# Editing a nanobody against a copper-binding protein

Target, a copper-binding protein from Alphaproteobacteria: MKFAFALVASLAIVGAAQAQDHGGHGGHAGHEASAAAVEGIGVVRAIDAKKASITINHEPIKALNWPQMTMPFKVSDPAVLANVKVGAKVRFTLKDKKITAIRPF

Starting nanobody: QVQLVESGGGSVQAGGSLRLSCAASGRTSSILSIAWFRQAPGKERENVAVISWSSGSTYYAESVKGRFTISRDNAKNTVYLQMNSLKPEDTAVYYCAAMNFDPDSDDGDDWNEYWGQGTQVTVSS

A model of the two together, with the target as the first chain:
Amino acid sequence: MKFAFALVASLAIVGAAQAQDHGGHGGHAGHEASAAAVEGIGVVRAIDAKKASITINHEPIKALNWPQMTMPFKVSDPAVLANVKVGAKVRFTLKDKKITAIRPF
Amino acid sequence: QVQLVESGGGSVQAGGSLRLSCAASGRTSSILSIAWFRQAPGKERENVAVISWSSGSTYYAESVKGRFTISRDNAKNTVYLQMNSLKPEDTAVYYCAAMNFDPDSDDGDDWNEYWGQGTQVTVSS
């Protein structure tokens, strides 16, 4: 019996599967959703490049029923940290417990 | 590494109140948040409320807003769910869950989840 309240992509969140070239046709919108991606917003509090980790004070994330909190995240690819600085307000994409994208707010 | 013990469940008439407790022990310094979930027979488990350990900020499911309050006490290792204006549809097993970050994990998982055994709440009309 498992409910992961840290990103449970198994339920309410839908992300585009990788994979299909998308011609903008309604029938083509049947891309399989893998674990759904969730968007977050927050202020970077710390970066640990050696552990590929970033600590963010994020605003509430309704899709996850998360209130505002400061917590660490692993990144899926250390390259996503390349242009990120402590103190920056960022948008981030969370999938499978990891940040897959970070960009300026 | 975190143990959670729920208490305070029981039977109550509609319109009544109950207070659930979730006592956390073990490696509590790494707790990120504590949540209450519930599961009624034949239904999926649902998140009811969450409290952030760092900020004290809260989140509530729409079905309980204004009736339930999540809080933590001065001991900082115990979380409460005050349930007011109870309805028969609040009947469920209530679970306390903790999200904890393990700073020593190199396995790629950043968060661990710990669950209590659940406490029954029954609201009769």
């Amino acid at each position: 019996m498992k409910f992961a309240f840290a990103l449970v992509a198994s339920l309410a969140i839908v992300g585009a599967a990788q994979a299909q070239d998308h011609g903008g046709h309604g029938g083509h919108a049947g891309h399989e959703a893998s674990a759904a991606a969730v968007e977050g917003i927050g202020v970077v509090r710390a970066i640990d490049a050696k552990k590929a980790s970033i600590t963010i004070n994020h605003e509430p994330i309704k899709a996850l029923n998360w209130p505002q909190m400061t917590m660490p995240f692993k990144v899926s690819d250390p390259a996503v940290l390349a242009n990120v600085k402590v103190g920056a307000k960022v948008r981030f994409t969370l999938k499978d417990k990891k940040i897959t994208a970070i960009r300026p707010f | 590494q975190v143990q959670l013990v729920e208490s305070g469940g029981g039977s109550v008439q509609a319109g009544g109140s109950l207070r659930l407790s979730c006592a956390a022990s073990g490696r509590t310094s790494s707790i990120l948040s504590i949540a209450w979930f519930r599961q009624a027979p034949g239904k999926e488990r649902e998140n009811v409320a969450v409290i952030s350990w760092s900020s004290g900020s809260t989140y509530y499911a729409e079905s309980v807003k204004g009736r339930f309050t999540i809080s933590r006490d001065n001991a900082k290792n115990t979380v409460y769910l005050q349930m007011n204006s109870l309805k028969p549809e609040d009947t469920a097993v209530y679970y306390c869950a903790a999200m904890n970050f393990d700073p020593d994990s190199d396995d790629g998982d950043d968060w661990n989840e710990y669950w209590g055994q659940g406490t029954q709440v029954t609201v009769s009309s």

The modelled site centered on a target loop (N65 to Q68) and the following strand (M69 to K74), plus K97 and the N-terminal residues around F5. The nanobody's CDR2 lay along the loop, while CDR3 covered the hydrophobic W66, M71 and F73. Numbering is sequential along each chain, without an antibody scheme. All structures and outcomes here are computed and would need confirming by experiment.

Edits always name nanobody residues, and each variant was compared with the working design, the best so far.

## L32G/D110G

L32 in CDR1 rested on target M71 and P72, and D110 in CDR3 formed a salt bridge with target K74. The double edit was strongly disfavored by the calculation. Both glycines only grazed the target, and nanobody W111 lost its backbone hydrogen bond to target K97. Lost side-chain contacts and added loop flexibility could both have contributed.

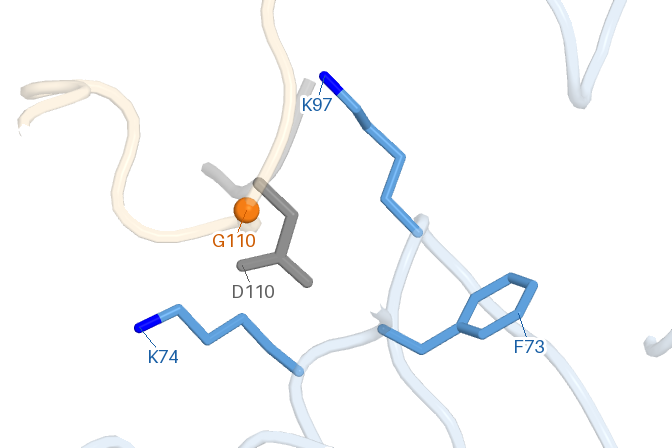
D110G near target F73, K74 and K97, with the old side chain gray, the new one orange and target residues blue. The close-ups each come from a single predicted structure, whose polar contacts are dashed; the text follows the consensus of the predictions, so the two can differ.

## M99I/F101H

In CDR3, M99 sat against target F5, W66, M69 and M71, and F101 against target P72. The calculation was indifferent to this pair. Isoleucine kept all but M69 and histidine still met P72, though nanobody W111 left target F73. Keeping a sizeable hydrophobe and a ring apparently sufficed.

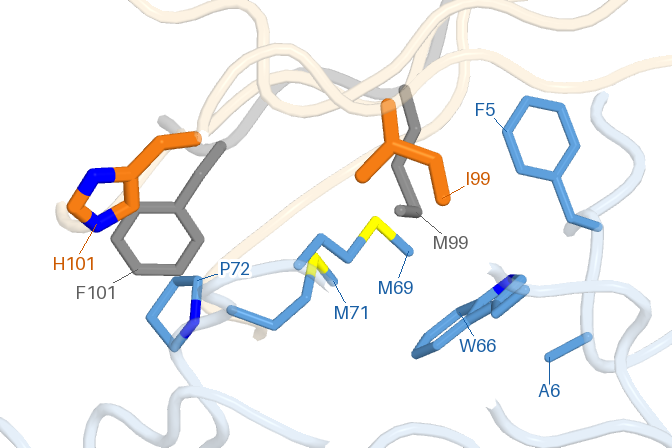
M99I/F101H with target F5, W66, M69, M71 and P72.

## Y59F/M99E

Y59 in CDR2 hydrogen-bonded to target N65 and lay against N65 and P67, while M99 filled the hydrophobic patch. The calculation heavily disfavored the variant, and no reliable binding mode emerged. Phenylalanine lacks the hydrogen-bonding hydroxyl, and glutamate would put a charge among nonpolar groups, so either could be responsible.

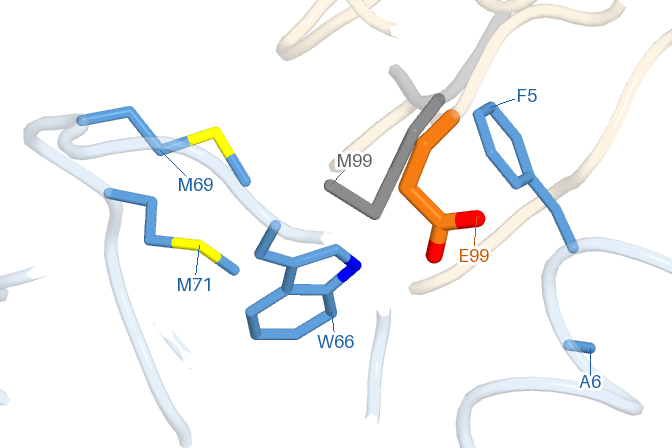
M99E with target F5, W66, M69 and M71.

## S54N/M99V

S54 in CDR2 hydrogen-bonded to the backbone of target T70, and M99 reached target W66, M69 and M71. This combination was also strongly disfavored, with no dependable pose. Valine may be too short for the patch, or asparagine may fit poorly beside the strand.

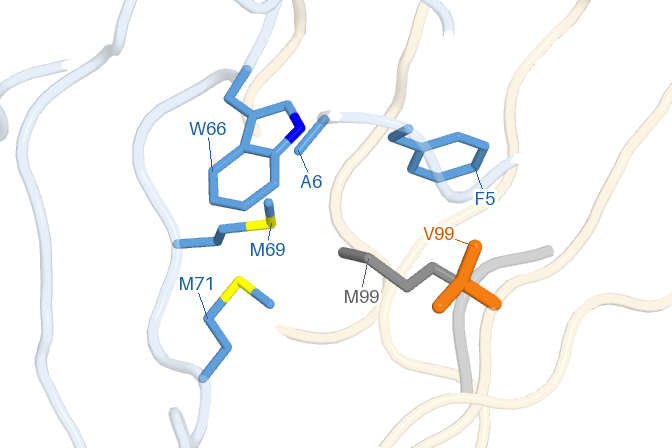
M99V with target F5, W66, M69 and M71.

## L32I/A97Y

L32 contacted target M71 and P72, whereas nanobody A97, at the base of CDR3, only brushed target F5. The variant was neither favored nor disfavored. It docked differently, with I32 on target M71 and Y97 on target P67, so the tyrosine's bulk may have been accommodated by repositioning.

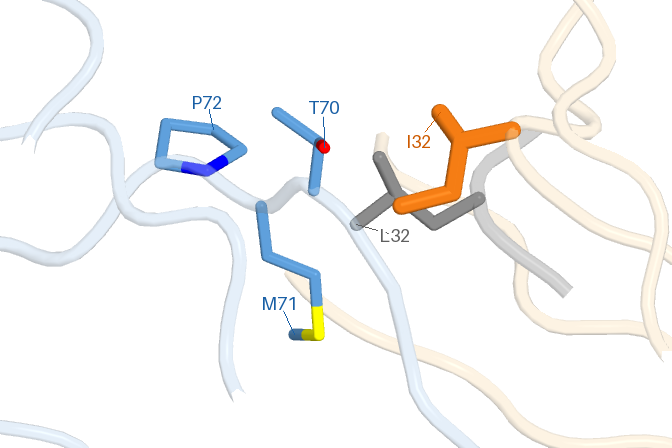
L32I with target T70, M71 and P72.

## S52R/A98I

S52 in CDR2 hydrogen-bonded to the backbone of target Q68, and A98 in CDR3 skimmed target F5. Enlarging both was sharply disfavored by the calculation. The complex could not be placed confidently. Arginine may not fit where serine approached the backbone so closely, though isoleucine could also have crowded the base of CDR3.

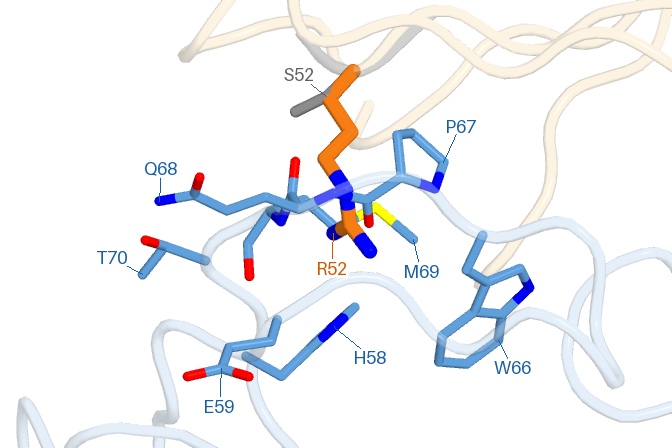
S52R near target W66 to T70, with the variant laid onto the earlier pose.

## S57D/A98P

S57 in CDR2 leaned on target Q68, and A98 had only its marginal contact with target F5. The calculation strongly disfavored these edits and gave no trustworthy pose. Proline could distort the strand leading into CDR3, and aspartate might be costly to shield from water.

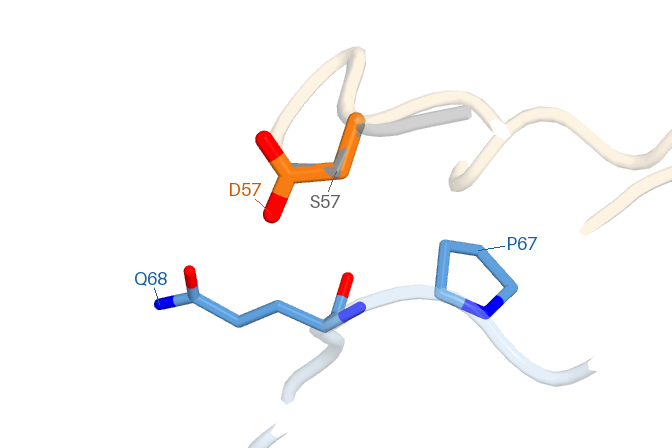
S57D near target P67 and Q68, with the variant laid onto the earlier pose.

## A97L/E113W

Nanobody A97 hardly met target F5, but E113 in CDR3 lay on target F3 and A4 and hydrogen-bonded to the backbone of A4 and F5. The pair was disfavored by a wide margin, leaving the docking uncertain. Tryptophan cannot reproduce a carboxylate's hydrogen bonds, which is a plausible cause, although the leucine was not tested alone.

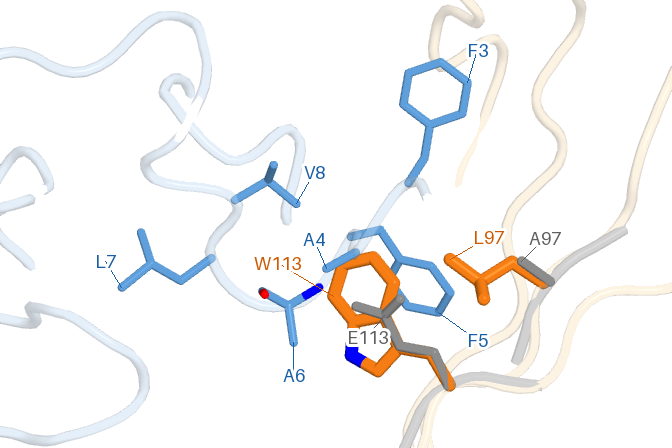
A97L/E113W near target F3 to V8, with the variant laid onto the earlier pose.

## A97T/D109T

Nanobody A97 and D109 made only glancing contacts, with target F5 and K97 respectively. The calculation showed no real preference. T97 had no stable contact, while T109 settled against target K97. Nanobody P103 gained a backbone hydrogen bond to target K74, but W111 lost its own to target K97 and M99 left target M69, so gains and losses may have cancelled.

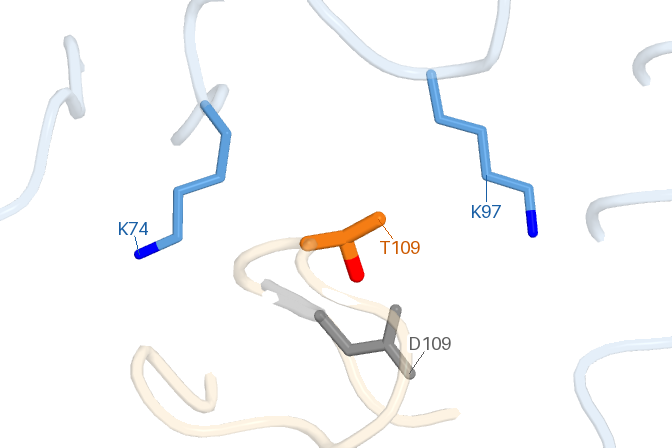
D109T with target K74 and K97.

## S33A/S105D

S33 in CDR1 lightly touched target F5 and M69, and S105 in CDR3 had no lasting target contact. This variant was favored by the calculation and became the working design. The contacts do not explain why: A33 touched the same residues as lightly, D105 stayed free, and nanobody W111 lost target F73. Alanine may simply suit its nonpolar neighbors better.

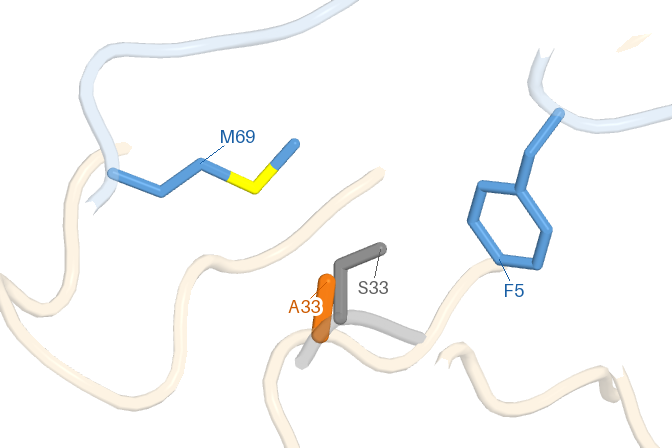
S33A with target F5 and M69.

## L32N/N112Y

L32 lay on target M71 and P72, while N112 in CDR3 grazed target F3 and K97. The calculation favored this pair, and it was carried forward along with S33A/S105D.

The pose shifted, leaving N32 on target M71 and Y112 just brushing target W66. Nanobody F101 gained target M71 and F73, and P103 gained target S53, while nanobody A35 and F37 released the target's N-terminal segment. The benefit probably came from CDR3 seating more fully on the strand, but neither edit can be credited separately.

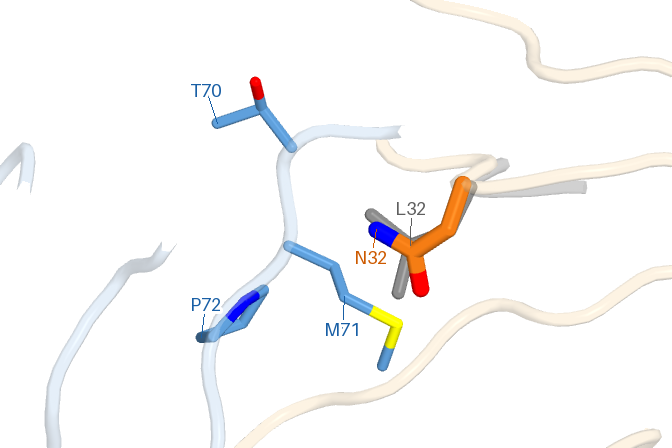
L32N with target T70, M71 and P72.

## F101H/G108S

F101 now spanned target M71, P72 and F73, and G108 in CDR3 made a backbone hydrogen bond to target K97. The variant came out level with the working design. In a shifted pose, H101 kept only M71, while S108 preserved the hydrogen bond. Histidine again seemed an acceptable ring, despite covering less.

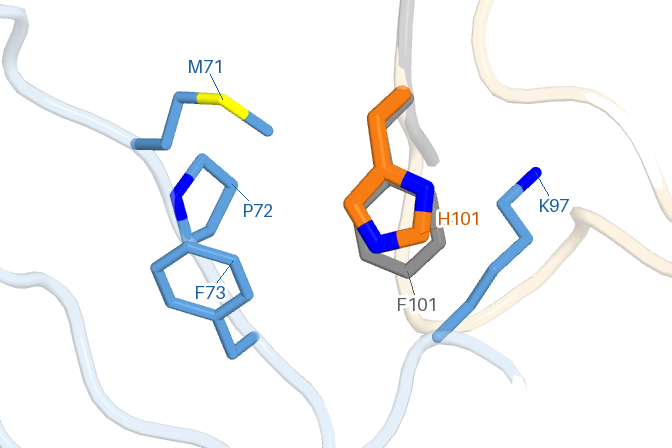
F101H with target M71, P72, F73 and K97, the old binder laid onto the new pose.

## D105S/G108S

D105 had no steady partner, and G108 bonded to target K97 through its backbone. The calculation made no distinction here either. S105 remained free and S108 kept the bond, although nanobody F101 lost target F73. This hints that S33A mattered more than S105D earlier, but the changed background and accompanying edit leave that unproven.

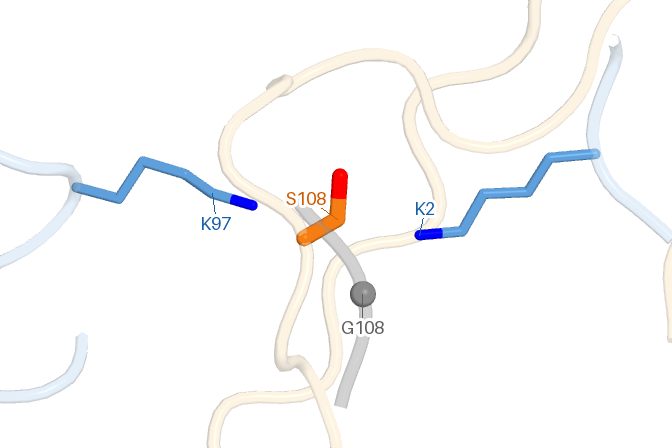
G108S with target K2 and K97.

## A33V/G108I

A33 only skimmed target M69, and G108 held its backbone bond to target K97. The calculation disfavored the larger side chains. V33 pressed on M69, but I108 lost the bond and the pose moved. Despite new contacts, including a salt bridge from nanobody D104 to target K74, M99 left target M69 and F101 left target P72 and F73. Branched side chains may have displaced this central packing.

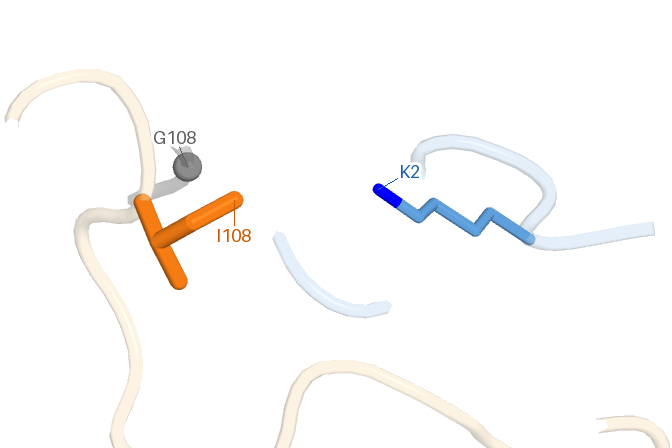
G108I with target K2.

## S54I/M99I

By now S54 made only faint contact with target M69 and T70, while M99 lay on target W66, M69 and M71. These edits left the calculation's verdict essentially unchanged. The pose shifted, I54 had no steady contact, and I99 kept W66 and M71. Nanobody A33 took up target M69, perhaps compensating, while F101 lost target F73.

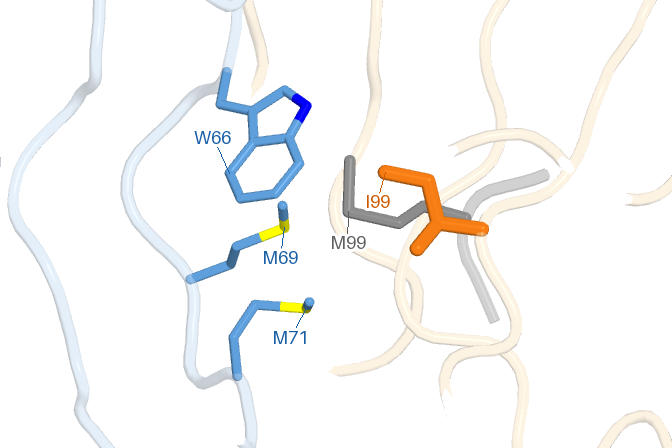
M99I with target W66, M69 and M71.

## S57V/F101M

S57 rested on target Q68, and F101 on target M71, P72 and F73. The variant was disfavored by the calculation. In a shifted pose, V57 met target P67 and M101 traded F73 for target K97. Nanobody E113 gained a salt bridge to target K2, but D106 lost one to target K97 and P103 left target S53. A ring at 101 may position CDR3 better than a flexible chain, though the valine could share the blame.

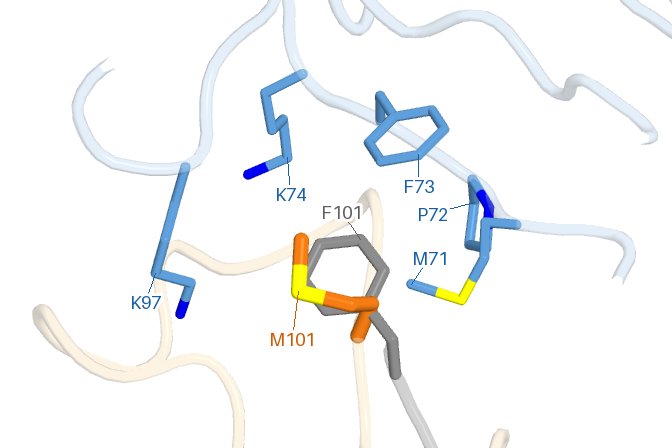
F101M with target M71, P72, F73, K74 and K97.

## A33W/D110N

A33 sat just within reach of target M69, and D110 now made a backbone hydrogen bond to target K97. The calculation disfavored this pair severely and found no convincing pose. Tryptophan may be far too large at 33. Asparagine could in principle keep a backbone bond, but it removes a negative charge near target lysines.

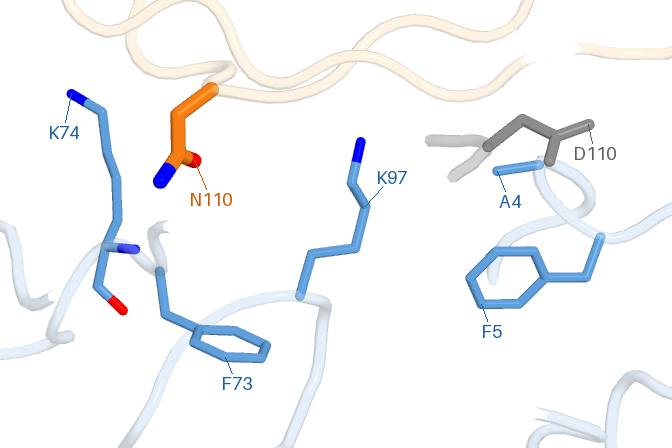
D110N near target F73, K74 and K97, with the variant laid onto the earlier pose.

## I34V/M99L

I34 in CDR1 had no persistent target contact, and M99 touched target W66, M69 and M71. The result was a tie in the calculation. V34 stayed off the target, L99 kept W66 and M69, and nanobody A33 closed onto M69. Leucine, like isoleucine, appeared to be an adequate hydrophobe here.

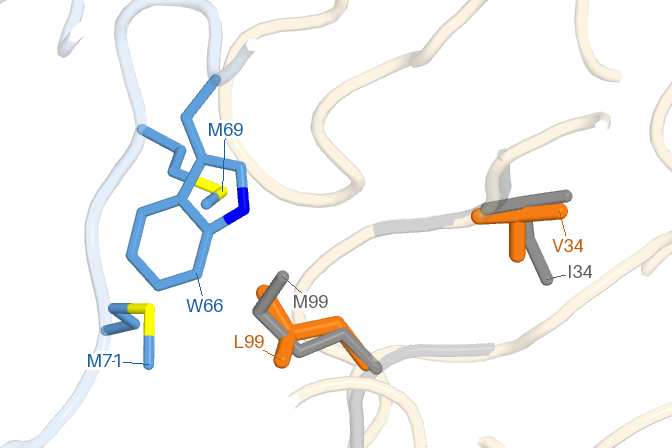
I34V/M99L with target W66, M69 and M71.

## The resulting design and the target's preferences

The best design carried L32N/S33A/S105D/N112Y. It was strongly favored over the start, with a confidently predicted interface.

Final sequence: QVQLVESGGGSVQAGGSLRLSCAASGRTSSINAIAWFRQAPGKERENVAVISWSSGSTYYAESVKGRFTISRDNAKNTVYLQMNSLKPEDTAVYYCAAMNFDPDDDDGDDWYEYWGQGTQVTVSS

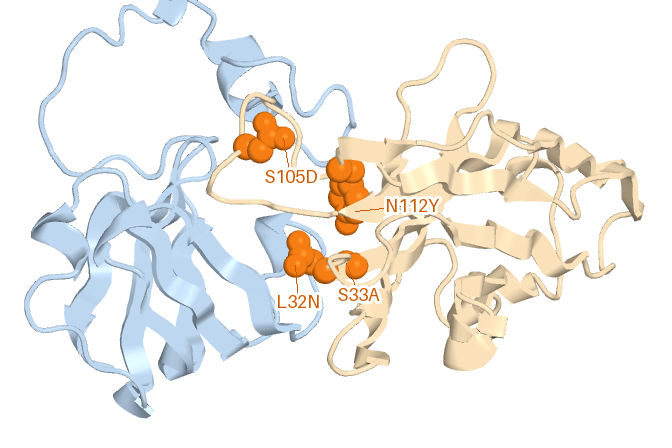
The final complex, with the target pale blue, the nanobody pale orange and side chains that differ from the start as orange spheres.

The predictions favor a hydrophobic CDR3 center, with nanobody M99, F101 and W111 covering target W66, M69 and M71 to F73. Position 99 accepted methionine, isoleucine or leucine, and 101 accepted phenylalanine or histidine.

Around that center, the model pairs acidic side chains with lysines: nanobody D104 with target K51, and D106 with target K97. Backbone hydrogen bonds ran from nanobody P103 to target K74, and from G108 and D110 to target K97. On the target loop, CDR2's Y59 hydrogen-bonded to N65 and its S55 to the Q68 backbone, while framework N47 and CDR2's V50 and S57 added packing.

The predictions also favor small residues at nanobody 33 and 108, and keeping S52, S57, Y59, A98, D110 and E113. They argue against glutamate or valine at 99, methionine at 101, and glycine at 32. Every edit came paired with another, so these cautions apply most firmly to the combinations tried.